User: How can a small helical protein grip a surface that mixes greasy side chains, charges and exposed backbone? The target is a pyruvate/ketoisovalerate oxidoreductase catalytic domain-containing protein from Bacillota.

Target sequence: MKKMELKMIIAGFGGQGVMVTGKLLGYTACANHKQAMFLPQYGPEQRGGTASCTVILSEEEVGSPIVGKADVLMVFNQPSLEKFLPRLKEGGLLFANGSLCDTSDLTEQFEVVSIPIDEMAKEMGARQVANIIMAGAFTAKTGIFTQEELSKSVKHMLGKKPEFIELNEAAVQKGISLVQNTSV

Starting minibinder, 69 residues: GKSEEEILKEIKKLMKEILEKLKKVGEDERAELKKKMFDYLLKQMEKFGYSKEDAEITFEMVEARLEQL

The predicted pose of the binder on its target:
């Protein structure tokens, strides 16, 4: 199989789990014989607060850092989608929180995975799992990790409270199943 | 300021250097060397405007990689 390297940007407001998601994906790579780089971005728009990070995931040694557009954009709200969409390569992979993002005009330019993660997290009983659902969808769509690899990292890094351990695992499985069911 | 590419190249170099140094010592010596290598990483990352928390995350990735080797 061709060895994979993905440059991704994750963006949203503070409190939406942007940095937690970037940390989770980077850790998962490094814990499973891959490499990652994680770089938070502290731009002029930090007040009120768009948060973003660059994450590079690689099945081998990270090559020269890519100057250019990202392979993957993951956004948790509409302002972040609008701000960072120009940094996504043509035909790139766009994960969007469908609860807060309108991607209806983007499906011809990009490969779009839009998931209403806020509603799904609320239905599952914890808003905190919304970003875990998105990480599951990312994992299933890209194939860079197995479900087992992501689940182990989630258990290691998140959800030490007993009541969240099962919810976090369900969130991983939910995100994976949503991609597998869409035939994309 | 420095470009994202330049920063990423420097951080990649730092992570590789730290990993190689940690690989060369036994587990009994690693705890003390990790403290020195973290302080080194932090000083370098602060030059790019990153926080101690950012350096901690980066160092955790080096440690996770080391445990796979």
């Amino acid at each position: 199989m061709k060895k994979m390297e993905l440059k991704m940007i994750i963006a949203g407001f503070g409190g939406q789990g942007v940095m937690v998601t970037g940390k989770l994906l980077g850790y998962t790579a490094c814990a499973n014989h891959k490499q990652a780089m994680f770089l938070p971005q502290y731009g002029p728009e930090q007040r009120g607060g768009t948060a973003s990070c660059t994450v590079i995931l690689s099945e081998e040694e990270v090559g020269s850092p890519i100057v250019g557009k990202a392979d993957v954009l993951m956004v948790f709200n509409q302002p972040s989608l609008e701000k960072f969409l120009p940094r996504l390569k043509e035909g790139g992979l766009l994960f969007a929180n469908g609860s807060l993002c309108d991607t209806s005009d983007l499906t011809e330019q990009f490969e779009v995975v839009s998931i209403p993660i806020d509603e799904m997290a609320k239905e599952m009983g914890a808003r905190q799992v919304a970003n875990i659902i998105m990480a599951g969808a990312f994992t299933a769509k890209t194939g860079i990790f197995t479900q087992e690899e992501l689940s182990k990292s989630v258990k290691h890094m998140l959800g030490k409270k007993p009541e969240f351990i099962e919810l976090n695992e369900a969130a991983v499985q939910k995100g994976i199943s949503l991609v597998q069911n869409t035939s994309v | 300021g420095k470009s994202e590419e330049e920063i990423l190249k420097e951080i990649k170099k730092l992570m590789k250097e730290i990993l190689e140094k940690l690989k060369k010592v036994g587990e009994d010596e690693r705890a003390e060397l990790k403290k020195k290598m973290f302080d080194y990483l932090l000083k370098q990352m602060e030059k790019f405007g990153y926080s101690k928390e950012d350096a901690e995350i980066t160092f955790e990735m080096v440690e996770a990689r080391l445990e796979q080797l």

Model: It has to cover nonpolar groups while giving polar ones partners in place of water. Here the binder's first helix lies across target M37, L39 and P65, its loop residue Y50 meets target P40 and Y42, and its third helix runs past target F38 and C30. All structures here are modeled, so every effect on binding is a prediction rather than a measurement.

User: What happens with E5K and R65Q in the binder?

Model: The pair is predicted to diminish binding. Originally E5 rests against target V67, and R65 against target Q35. The variant has no reliable placement on the target, so the charge reversal at 5 and the charge loss at 65 both remain suspects.

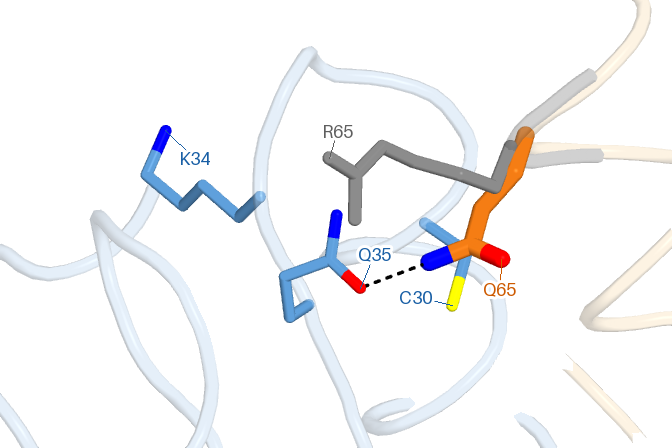
R65Q near target C30, K34 and Q35, with the old side chain gray, the new one orange and target residues blue. Throughout, dashed lines are the polar contacts of just the one model drawn; the text counts only contacts that most of the models share.

User: And M61I alone?

Model: It is expected to hurt badly. Binder M61 nestles among target G26, C30, A36 and F38, whereas the isoleucine variant's position is uncertain. Isoleucine branches right beside the backbone, which may fit this spot poorly and is less favorable in a helix.

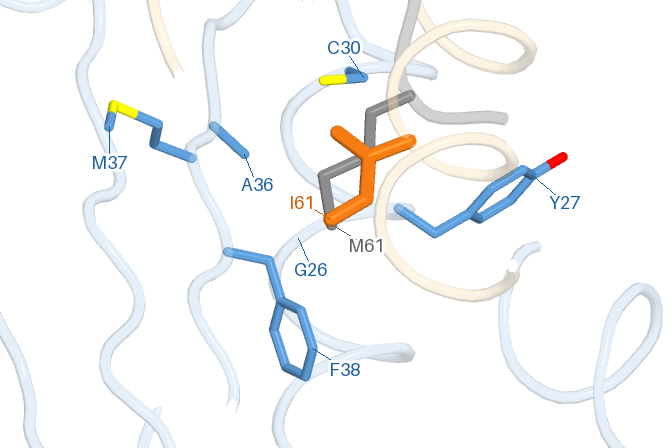
M61I amid target G26, C30, A36 and F38.

User: What about Y50F with R65K?

Model: These changes are expected to hurt. Binder Y50, which touches target L39, P40 and Y42, loses its hydroxyl, while position 65, beside target Q35, stays positive. The resulting model is too uncertain to show which change matters.

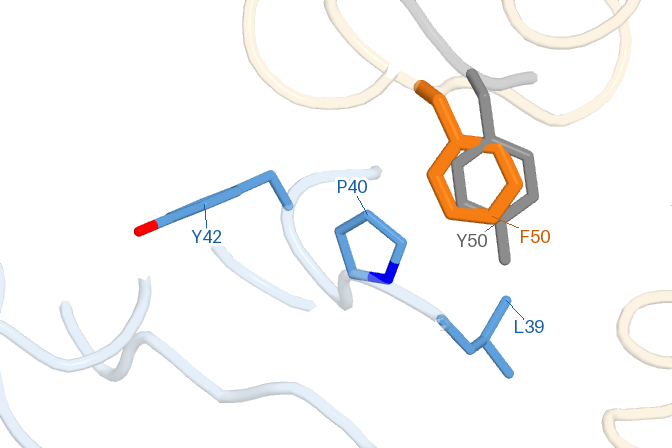
Y50F beside target L39, P40 and Y42.

User: How do E5Q, L8A, A64P and R65H fare?

Model: Together they are predicted to diminish binding sharply, leaving no dependable pose. Alanine probably cannot cover target M37, L39 and I56 as binder L8 does, and proline may distort the helix facing target Y27 and C30. Neither effect is isolated.

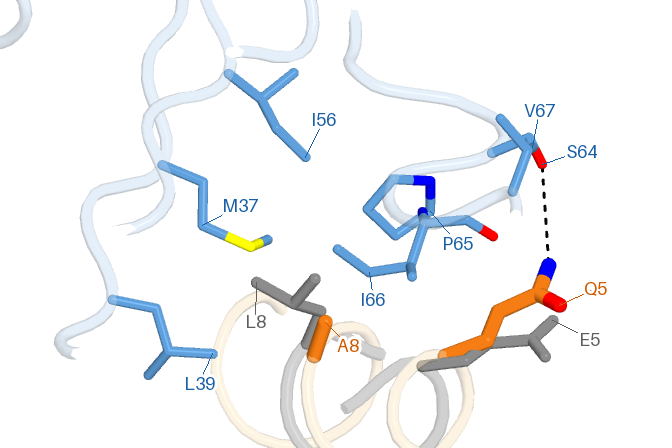
L8A and E5Q near target M37, L39, I56 and V67.

User: Suppose the changes are E5Y, Y50L, I57V and M61V?

Model: That set is expected to hurt greatly, and its new contacts are unclear. Smaller side chains at binder 50, 57 and 61 may thin the packing around target F38 and P40, and valine branches early, like isoleucine. The starting sequence remains the best design so far.

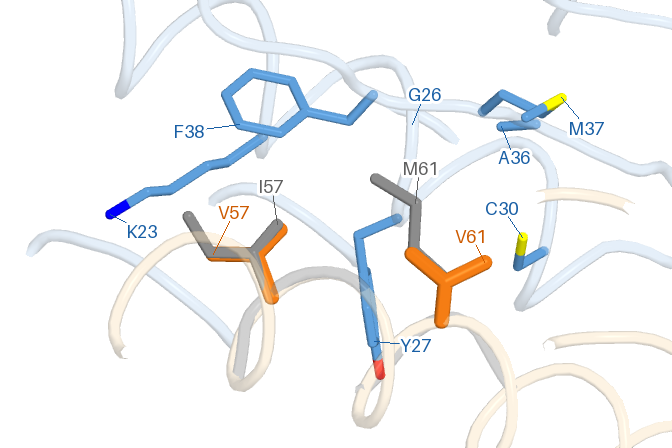
M61V and I57V, laid onto the earlier design's pose, near target K23, C30 and F38.

User: What does Q68L do?

Model: It is predicted to diminish binding. Binder Q68 hydrogen-bonds to target H33 and the backbone of target A31. Leucine's side chain can make neither bond, a likely explanation even without a trustworthy model of the complex.

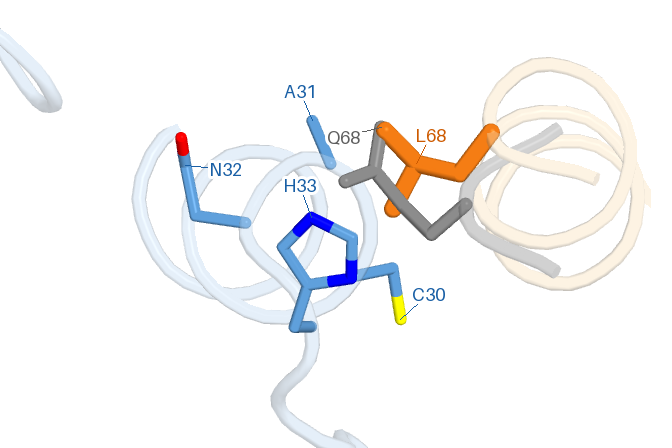
Q68L next to target A31 and H33.

User: And M61L?

Model: This change is predicted to boost binding, and it carries forward. Leucine keeps the contacts with target G26, C30 and A36, and trades target F38 for Y27 and M37. It branches one carbon farther out than isoleucine or valine, which suggests that shape matters here beyond greasiness.

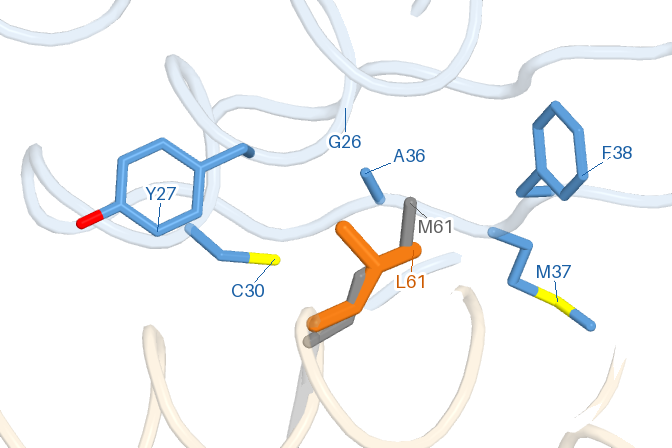
M61L amid target G26, Y27, C30, A36 and M37.

User: On that background, what of K9V and Y50F?

Model: They are expected to hurt. Valine still touches target P65, but phenylalanine loses contact with target Y42 and lacks the hydrogen bond that binder Y50 now makes to the target's P40 backbone. A salt bridge from binder K16 to target E61 also disappears, so the hydroxyl may be only part of the story.

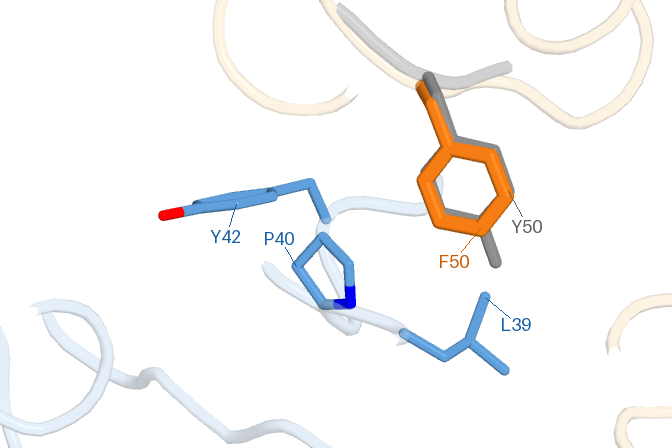
Y50F against target L39, P40 and Y42.

User: How about K16Y plus A64F?

Model: The combination is predicted to diminish binding severely, with no clear docking arrangement. Tyrosine cannot keep the salt bridge to target E61, and phenylalanine may be too bulky where alanine fits against target Y27 and C30.

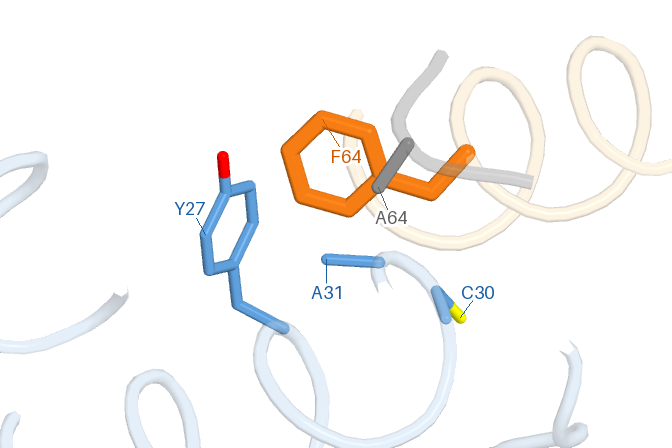
A64F facing target Y27, C30 and A31.

User: What follows from E4A and R65Q?

Model: This variant is expected to hurt binding considerably. Binder E4 hydrogen-bonds to target T54 and pairs with the charge of target R87, while alanine makes no lasting contact. Position 65 shifts from target Q35 to C30. Losing the glutamate's interactions is a plausible cause, though the changes come together.

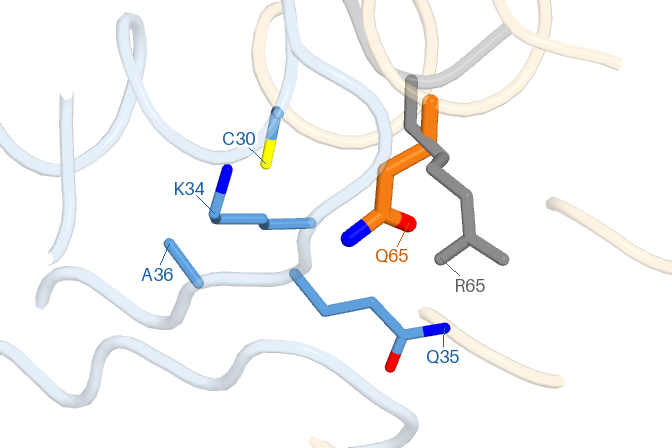
R65Q near target C30, K34, Q35 and A36.

User: And M15F with L61I?

Model: They are predicted to diminish binding steeply. Binder M15 only grazes target A36 and M37, while L61 sits against both. The variant cannot be placed reliably, but the result echoes the earlier isoleucine at 61, leaving phenylalanine's share unknown.

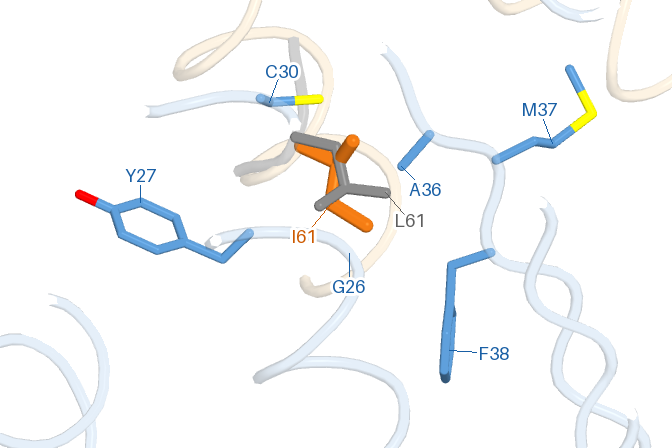
L61I among target G26, Y27, C30, A36 and M37.

User: What if E4K, E5Y, A64Y and Q68V are combined?

Model: They are expected to hurt a great deal, and no convincing complex emerges. Lysine could repel target R87, tyrosine at 64 could crowd target Y27 and C30, and valine cannot replace glutamine's hydrogen bonds. M61L alone is still the best design so far.

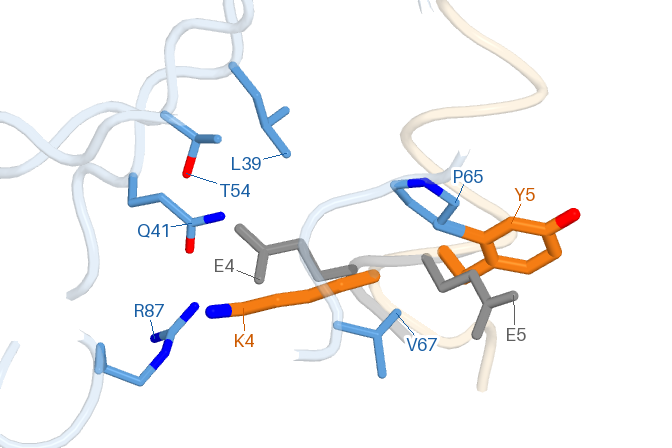
E4K and E5Y near target T54, P65, V67 and R87.

User: How does M15Q with R65Q compare?

Model: The pair is expected to help, and both changes are kept. Binder Q15 replaces a glancing contact with a hydrogen bond to the target's A36 backbone, while position 65 moves from target Q35 to C30. The new bond may explain the gain, since R65Q also appears in losing variants, but neither change is tested alone.

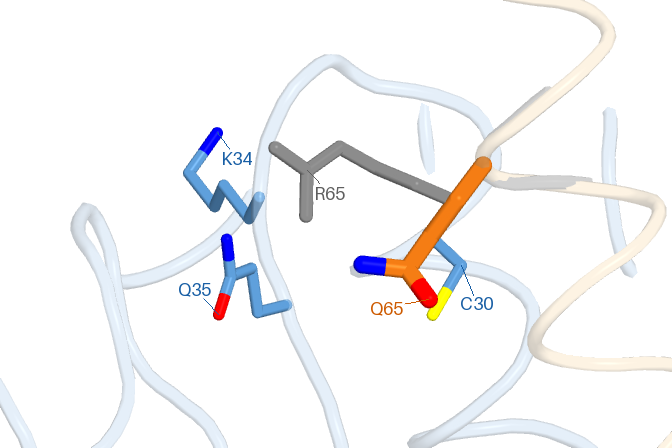
R65Q beside target C30, K34 and Q35.

User: What about adding K12R, G49Q, I57T and L61I?

Model: These are predicted to diminish binding markedly, and the pose becomes doubtful. Binder K12 normally bonds to the target's V62 backbone, I57 leans on target K23 and F38, and position 49 has no stable contact. Threonine may weaken the packing, and isoleucine at 61 is again suspect.

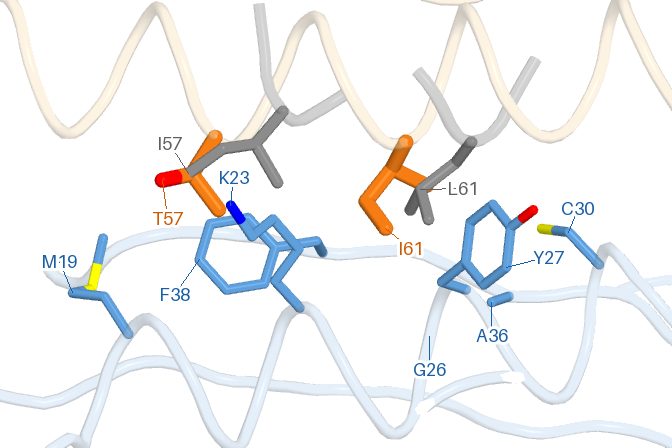
L61I and I57T near target K23, G26, C30 and F38.

User: And E27D, T58I, V62I and Q65R?

Model: This set is predicted to boost binding and is retained. The restored arginine returns from target C30 to Q35. Binder positions 27 and 62 make no persistent target contact before or after, and 58 still just brushes target F38. Elsewhere, binder L8 gains target P65, while binder K12 and L61 lose packing against target V62 and M37, respectively. These contacts do not clearly explain the gain.

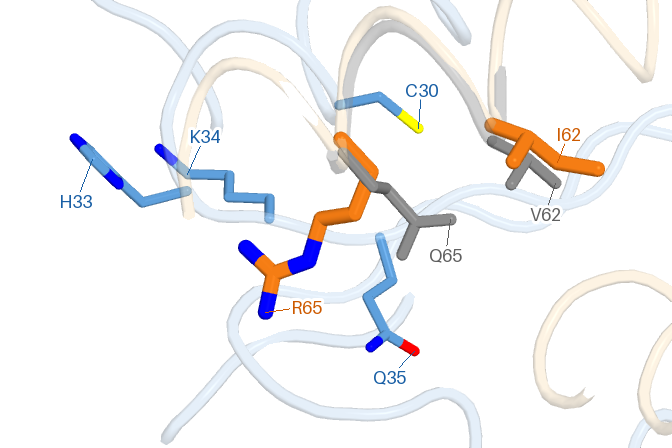
Q65R and V62I with target C30, H33, K34 and Q35.

User: Which design comes out best overall?

Model: The one carrying M15Q, E27D, T58I, M61L and V62I. It has a confidently modeled interface and is predicted to bind far better than the start.

Its sequence: GKSEEEILKEIKKLQKEILEKLKKVGDDERAELKKKMFDYLLKQMEKFGYSKEDAEIIFELIEARLEQL

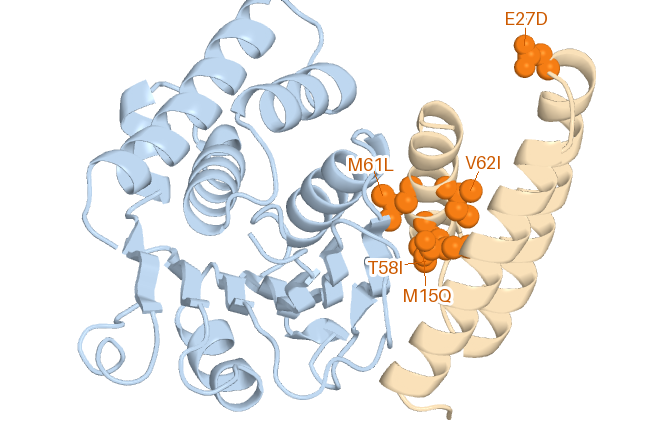
The whole final complex, with the target pale blue, the binder pale orange and side chains that differ from the start as orange spheres.

User: So what does this target want from a binder?

Model: The predictions favor closely fitted nonpolar side chains: binder I7, L8 and I11 over target M37 and L39, I57 against target F38, and L61 and a small A64 against target Y27 and C30.

They also favor polar partners around that packing. Binder E4 pairs with target R87, D54 with target Y42, and E60 with target K23. The target's backbone offers further hydrogen bonds: its V62 and G63 to binder K12, its A36 to binder Q15, its P40 to binder Y50, and its A31 to binder Q68.

The clearest things to avoid in the binder are isoleucine at 61 and leucine at 68, each predicted to hurt alone. Combined changes argue more tentatively against valine at 61, losing the acid at 4 or the hydroxyl at 50, shrinking 8 or 57, and placing proline or an aromatic ring at 64.